The target is the cyanobacterial photosystem II reaction center protein Psb28.

Target sequence: MTARIQLAIGIDEEASDVKITRSKDGDTSVAVFFFESPNCMTGPNAATNEILGMYMIDEEGEIITRNVNAKFINGKSAGIEAIHKINGQYEWERFLRFMNRYAEANGMSLNKA

Starting binder sequence: DWELVALFLSRRRREALARAFGDRGYERTERDADGRVVYRVRVDRDITLRVTAPSREILLEVSDAILSQ

Predicted starting complex, target first:
Amino acid sequence: MTARIQLAIGIDEEASDVKITRSKDGDTSVAVFFFESPNCMTGPNAATNEILGMYMIDEEGEIITRNVNAKFINGKSAGIEAIHKINGQYEWERFLRFMNRYAEANGMSLNKA
Amino acid sequence: DWELVALFLSRRRREALARAFGDRGYERTERDADGRVVYRVRVDRDITLRVTAPSREILLEVSDAILSQ
Repeated sequence: MTARIQLAIGIDEEASDVKITRSKDGDTSVAVFFFESPNCMTGPNAATNEILGMYMIDEEGEIITRNVNAKFINGKSAGIEAIHKINGQYEWERFLRFMNRYAEANGMSLNKA
Repeated sequence: DWELVALFLSRRRREALARAFGDRGYERTERDADGRVVYRVRVDRDITLRVTAPSREILLEVSDAILSQ
């Protein structure tokens, strides 16, 4: 119902930023999510939570990426980065519907180029 | 070349950007030894971030540097 993102099953996350990038030569957009202090890594069950991917969940279903990696700044873990490749107009429109719902639910501001 | 086409920011990140750039903006073009553009960055007074770069890796690195204010 409410648009949400989970890295570990059942644990909602708040993205610190989401960058939508595009190659000028291609039809592919890539969304890059950054979670500075993921809930799944900071709670009492942090050692037992299993990050399976990034699940983008709303009323239309789930969008999933398995491209989830630790991000380091100055040799220290800074959080989690997730990468979602979007191919073609249909996937782009579906992703935008999710992203707008998620941004509204989490109070994120949008900057369009 | 790659470009940033949209940016969503948490309230905390937006506030940090406003503290860093809110009154005057920022613009930079970085060039290599041969004079080729490596990236372009612009942050305007409305906290709009525009970045272009020859690769997504460079684009993300530059964007993260600006957002880490």

All structures and binding outcomes described here come from computation, and none has been measured.

## Step 1: L4G and F8L

With L4G and F8L in the binder, predicted affinity falls sharply. In the starting design, both positions lie on the binder's first strand: L4 rests against target K19, and F8 sits among the hydrophobic target residues V18, M99, A103, M108 and L110. The variant cannot be placed reliably on the target. Glycine may loosen the strand, and leucine may underfill the pocket.

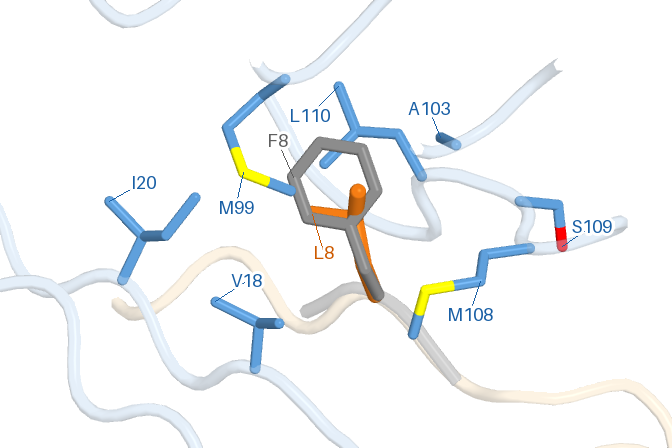
F8L beside target V18, I20, M99, A103, M108 and L110, with the old side chain gray, the new one orange and target residues blue. Each close-up shows one of several predicted models, with close polar atoms joined by dashes; the text goes by what most predictions agree on, which may be fewer bonds.

## Step 2: A6L and R56K

A6L with R56K comes out far behind the starting design in the prediction. Binder A6 touches target I20 and hydrogen-bonds to its backbone, while R56, on the binder's second helix, lies against target T21 and V30. No dependable binding geometry emerges. Lysine keeps the charge, so crowding by leucine or the loss of arginine's shape is a more plausible cause.

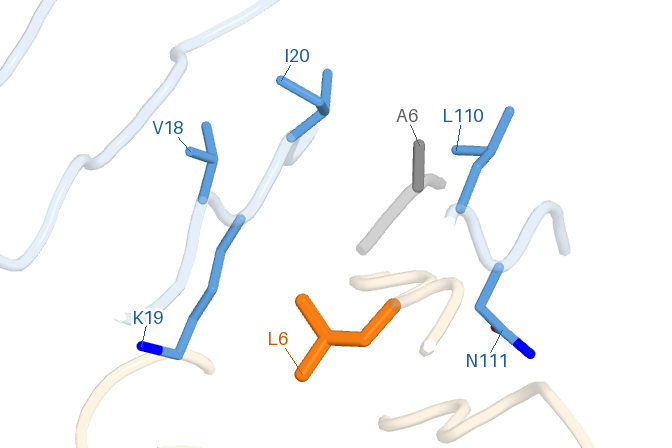
A6L, laid onto the earlier design's pose, near target V18, K19, I20, L110 and N111.

## Step 3: E3D, T52E and L60M

The combination of E3D, T52E and L60M is predicted to be severely damaging. Originally, binder E3 pairs its backbone with target R22 and leans on K24, fourth-strand T52 grazes that same lysine, and second-helix L60 meets target V32. The variant's placement is uncertain. Aspartate is shorter than glutamate and less suited to strands, though its share of the loss is unknown.

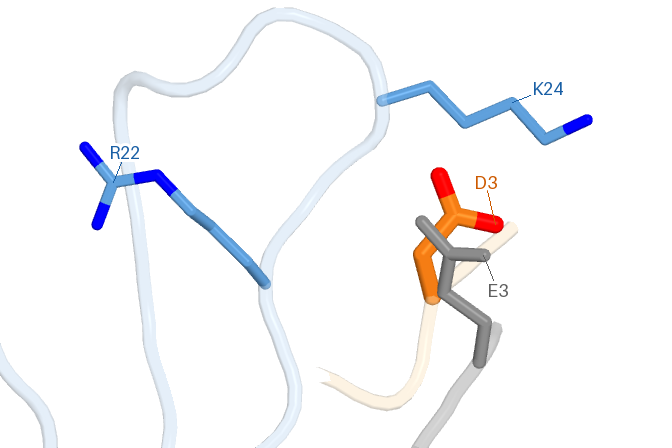
E3D beside target R22 and K24.

## Step 4: E3I, V5T and L59F

After E3I, V5T and L59F, predicted binding is greatly reduced. In the starting binder, V5 touches target I20 and forms backbone hydrogen bonds with I20 and A113, while second-helix L59 only brushes target T21. The changes remove an acid near target K24, make position 5 more polar and add bulk to the helix. Any could matter, since the model settles on no clear complex.

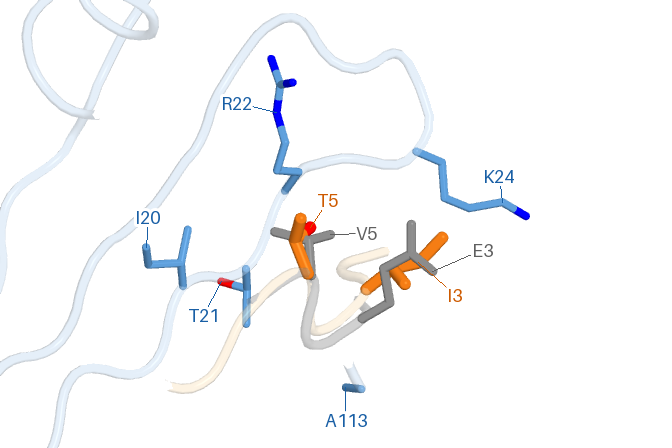
V5T and E3I with target I20, T21, R22, K24 and A113.

## Step 5: E3F and L4I

E3F and L4I are tried next, and the modelled interface deteriorates badly. Binder E3 and L4 lie against target K24 and K19 respectively, and their replacements have no trustworthy contacts. Phenylalanine gives up a charge suited to a basic neighbour, and isoleucine branches closer to the backbone, which may alter the fit against the lysine's stem.

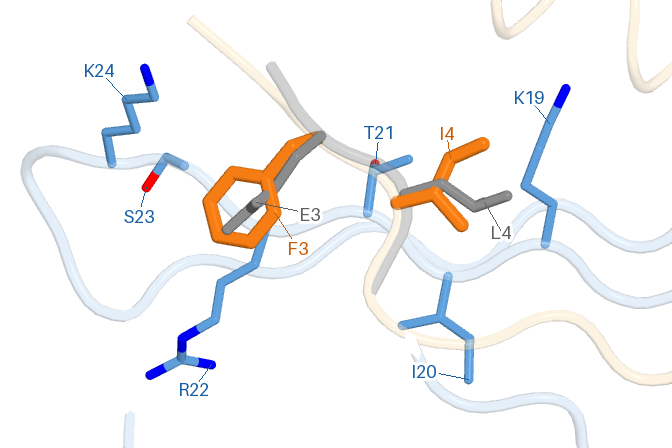
E3F and L4I along target residues K19 to K24.

## Step 6: A6Q and F8M

Combining A6Q with F8M makes predicted affinity fall steeply. The variant has no well-defined position on the target. Glutamine puts a longer, polar group where binder A6 meets target I20. Methionine remains hydrophobic, but may be a poor substitute for a rigid, flat ring against target M99, A103 and L110.

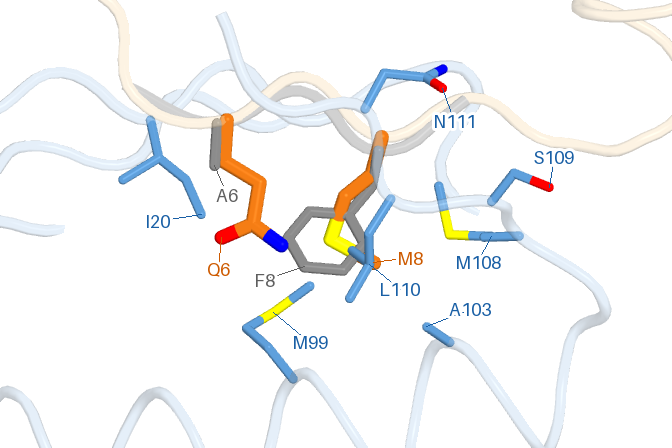
F8M and A6Q near target I20, M99, A103, M108 and L110.

## Step 7: A6G, F8Y and T52W

The variant with A6G, F8Y and T52W comes out far behind in the prediction. Its docking is unresolved, leaving only chemical guesses. Glycine removes the methyl group beside target I20, tyrosine brings a hydroxyl to the hydrophobic pocket, and tryptophan adds bulk near target K24.

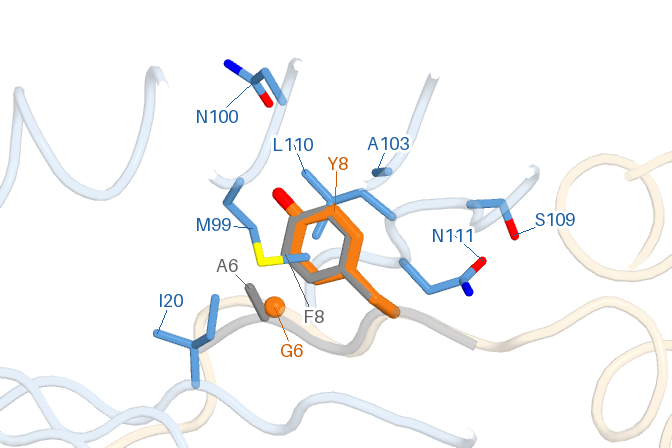
F8Y and A6G with target I20, M99, N100, A103 and L110.

## Step 8: L4F and L7A

Predicted binding is much reduced by L4F and L7A. Both original leucines rest on target K19, and binder L7 also pairs its backbone with target N111. Enlarging one and trimming the other may spoil their fit around the lysine, but no reliable complex is available to confirm this. The starting design remains the best design so far.

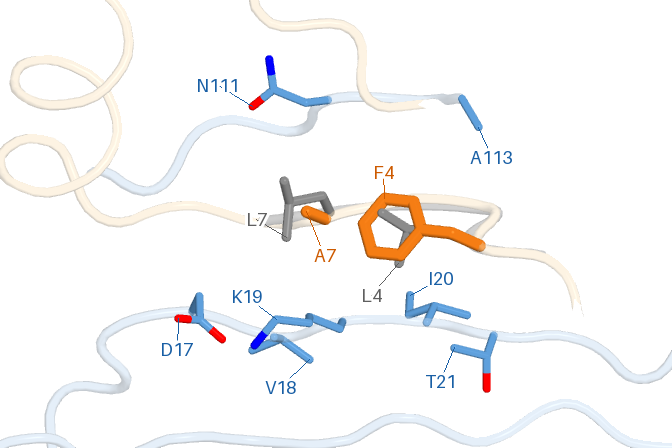
L7A and L4F near target D17, K19, T21 and N111.

## Step 9: I47G and L60E

With I47G and L60E, predicted affinity rises. On the binder's fourth strand, I47 hardly reaches target N111, whereas G47 hydrogen-bonds to it through the backbone, perhaps helped by glycine's flexibility. Binder E60 trades leucine's contact with target V32 for a salt bridge to K19, although it also approaches the like charge of target E81.

Binder V5, L7 and F8 gain contacts with target T21, N111 and I20 respectively, while V5 loses its backbone bond to target A113. Neither change can be credited alone, and both are carried forward.

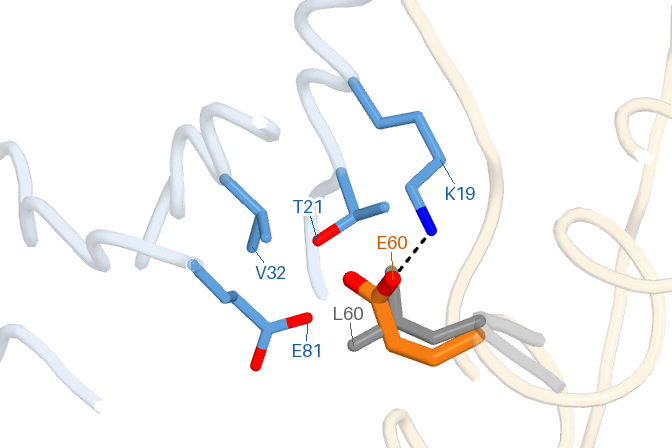
L60E among target K19, T21, V32 and E81.

## Step 10: A6E, F21Y and R56W

Adding A6E, F21Y and R56W puts the variant ahead of the step 9 design in the prediction. Binder E6 keeps alanine's interactions with target I20 and also reaches L110. Where R56 touches target V30, W56 spreads across V30, V32 and I83, a hydrophobic patch that plausibly suits a broad ring. Position 21, on the binder's first helix, has no lasting target contact before or after.

The salt bridge from binder E60 also moves from target K19 to K71. The contributions cannot be separated, and all three changes join the best design so far.

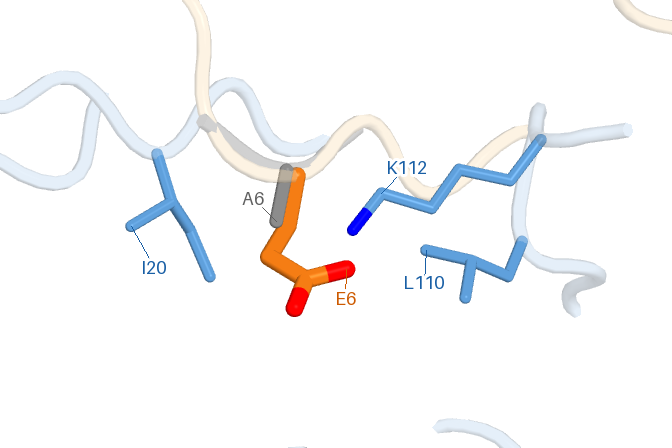
A6E beside target I20, L110 and K112.

## Step 11: L7F, L9N and L67Y

L7F, L9N and L67Y are predicted to be highly damaging to the step 10 design. There, binder L7 and L9 pair their backbones with target N111 and S109 respectively, and both lean on N111. Binder L67 skims target D17 and K19 from the second helix. The variant finds no convincing placement; the larger rings may crowd the site, or asparagine may weaken the strand.

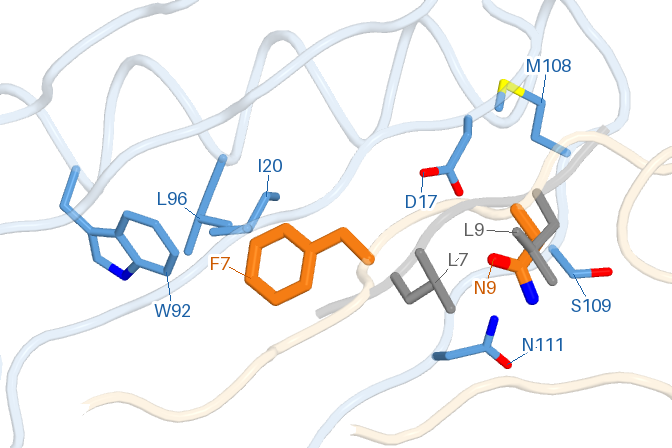
L7F and L9N with target D17, I20, W92, L96, S109 and N111.

## Step 12: W2Y and E6F

With W2Y and E6F, the modelled interface deteriorates. Binder W2, early in the first strand, covers target T21, R22, S23, T28 and V30, but the smaller Y2 retains only S23. Binder F6 loses the backbone pairing with target I20, instead touching K19 and bonding to N111, while binder L7 now pairs with target V18. This suggests that the strand slips out of its earlier alignment. Neither change is kept.

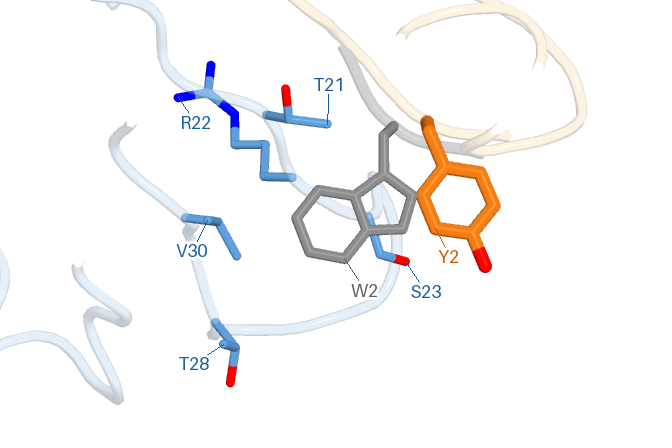
W2Y against target T21, R22, S23, T28 and V30.

## Step 13: L4F and S10Q

Predicted affinity falls a long way with L4F and S10Q. Binder F4 keeps the contact with target K19 and adds T21. In the loop after the strand, binder S10 hydrogen-bonds to the backbone of target S16; Q10 still touches S16 but bonds to A15 instead. Binder W2 also loses target T28, and binder R13 loses target F34. Short serine may anchor the strand's end better, although L4F could be responsible too.

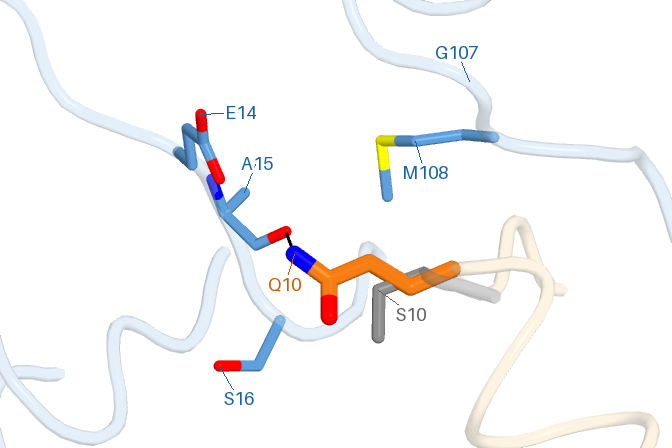
S10Q near target E14, A15, S16, G107 and M108.

## Step 14: L7V and F8Q

L7V with F8Q comes out far behind the best design so far in the prediction. Both positions retain their backbone pairing, but binder V7 no longer nestles against target N111. Binder Q8 loses contact with target I20, A103 and M108, while gaining a hydrogen bond to the L110 backbone. That bond probably does not repay the cost of putting a polar amide in a hydrophobic pocket.

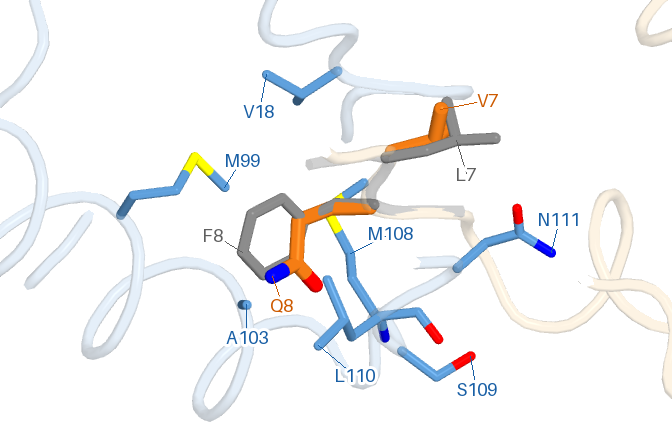
F8Q and L7V with target V18, M99, A103, M108, L110 and N111.

## Step 15: F8L and S68A

When F8L is paired with S68A, predicted binding is greatly reduced. Binder L8 keeps the backbone bond to target V18 and touches V18, M99, M108 and L110, but misses I20 and A103. At the end of the binder's second helix, A68 loses serine's contact with target I73. Incomplete filling of the pocket is a reasonable explanation, though the helix change may contribute.

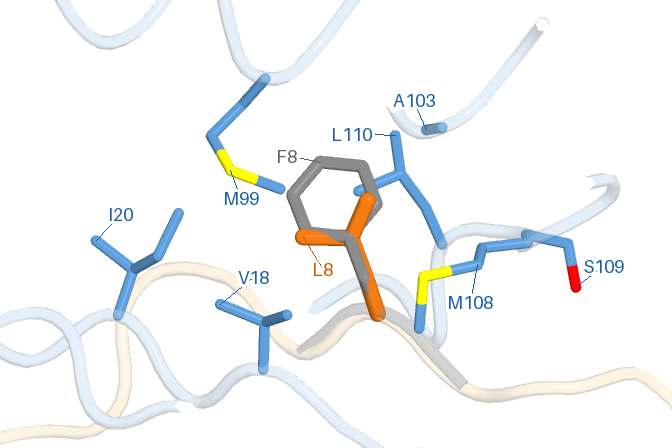
F8L among target V18, I20, M99, A103, M108 and L110.

## Step 16: D1A and L7T

Together, D1A and L7T are predicted to be damaging. At the binder's N-terminus, A1 keeps the backbone bond with target K24 and now also rests against it. Binder T7 keeps its backbone bond with target N111 but loses leucine's packing against K19 and N111. Binder L9 and L49 also lose interactions with N111, suggesting that threonine supports this region less well. The step 10 design stays in place.

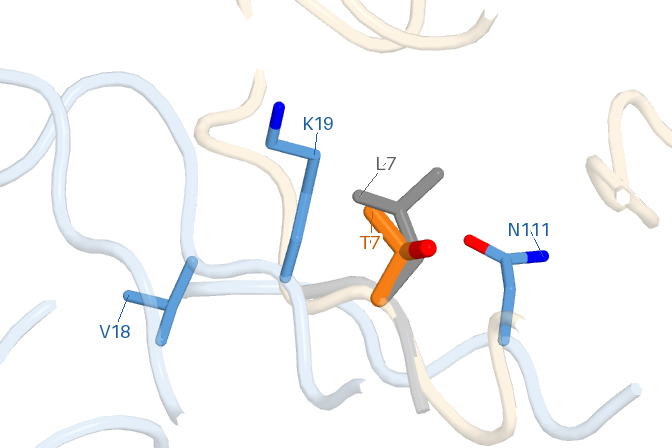
L7T beside target V18, K19 and N111.

## Step 17: P54R and E60L

With P54R and E60L, the modelled interface improves. Binder position 54 lies in a loop and has no persistent target contact as either residue. Restoring L60 keeps the contact with target V32 and removes both the salt bridge to K71 and the like-charge pairing with E81. Binder W56 also gains a hydrogen bond to target T21.

Leucine may suit this mixed surface by avoiding repulsion. However, the opposite swap is part of the predicted gain in step 9, so the accompanying changes may matter more in both cases. P54R and E60L are kept.

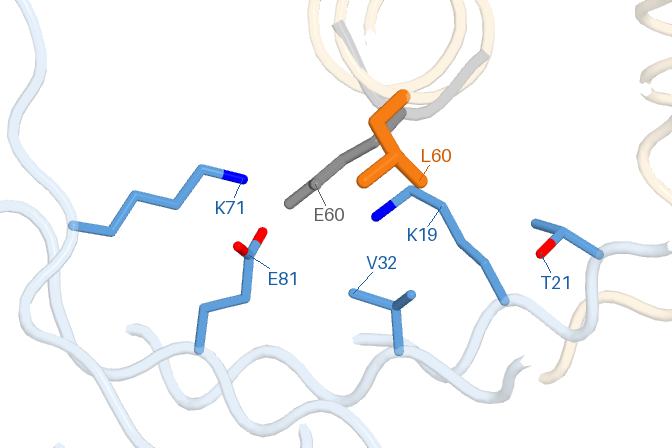
E60L with target K19, T21, V32, K71 and E81.

## The resulting design

The step 17 design is the best overall and comes out far ahead of the start in the prediction, with a confidently modelled interface. It carries A6E, F21Y, I47G, P54R and R56W.

Final binder sequence: DWELVELFLSRRRREALARAYGDRGYERTERDADGRVVYRVRVDRDGTLRVTARSWEILLEVSDAILSQ

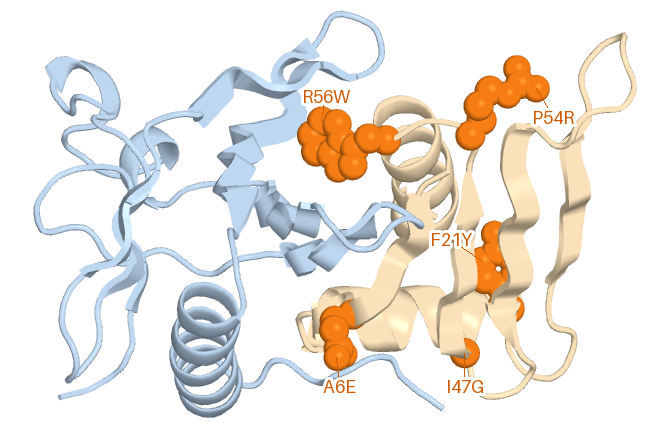
The whole final complex, with the target pale blue, the binder pale orange and side chains that differ from the start as orange spheres.

## What Psb28 wants from a binder

The predictions favor a binder whose residues 1 to 10 pair through the backbone with the target's S16 to K24 stretch on one side and S109 and N111 on the other. Every step combines changes, so individual side-chain preferences are inferences.

The clearest is phenylalanine at binder position 8, in the pocket formed by target V18, M99, A103 and L110. Every variant with leucine, methionine, tyrosine or glutamine there has much lower predicted affinity. The predictions also favor the large ring of binder W2, leucines at 4 and 7 against target K19, hydrophobic V5 against target I20, and small, hydrogen-bonding S10 beside target S16. Binder position 6 accepts glutamate, which forms a salt bridge with target K112 in the final model; leucine, glutamine, glycine and phenylalanine appear there only in variants that fall behind.

Beyond that strand, the favored design has binder W56 over target V30, V32 and I83, and the G47 backbone bonded to target N111. Binder position 60 accommodates leucine or glutamate. Binder R13 forms salt bridges with target D17 and E36, and binder D64 with target K19 and K71, though neither position is tested.

The changes to avoid, according to the predictions, are those likely to loosen or shift the first strand, resize the leucines around target K19, or put a smaller or more polar side chain in the phenylalanine pocket.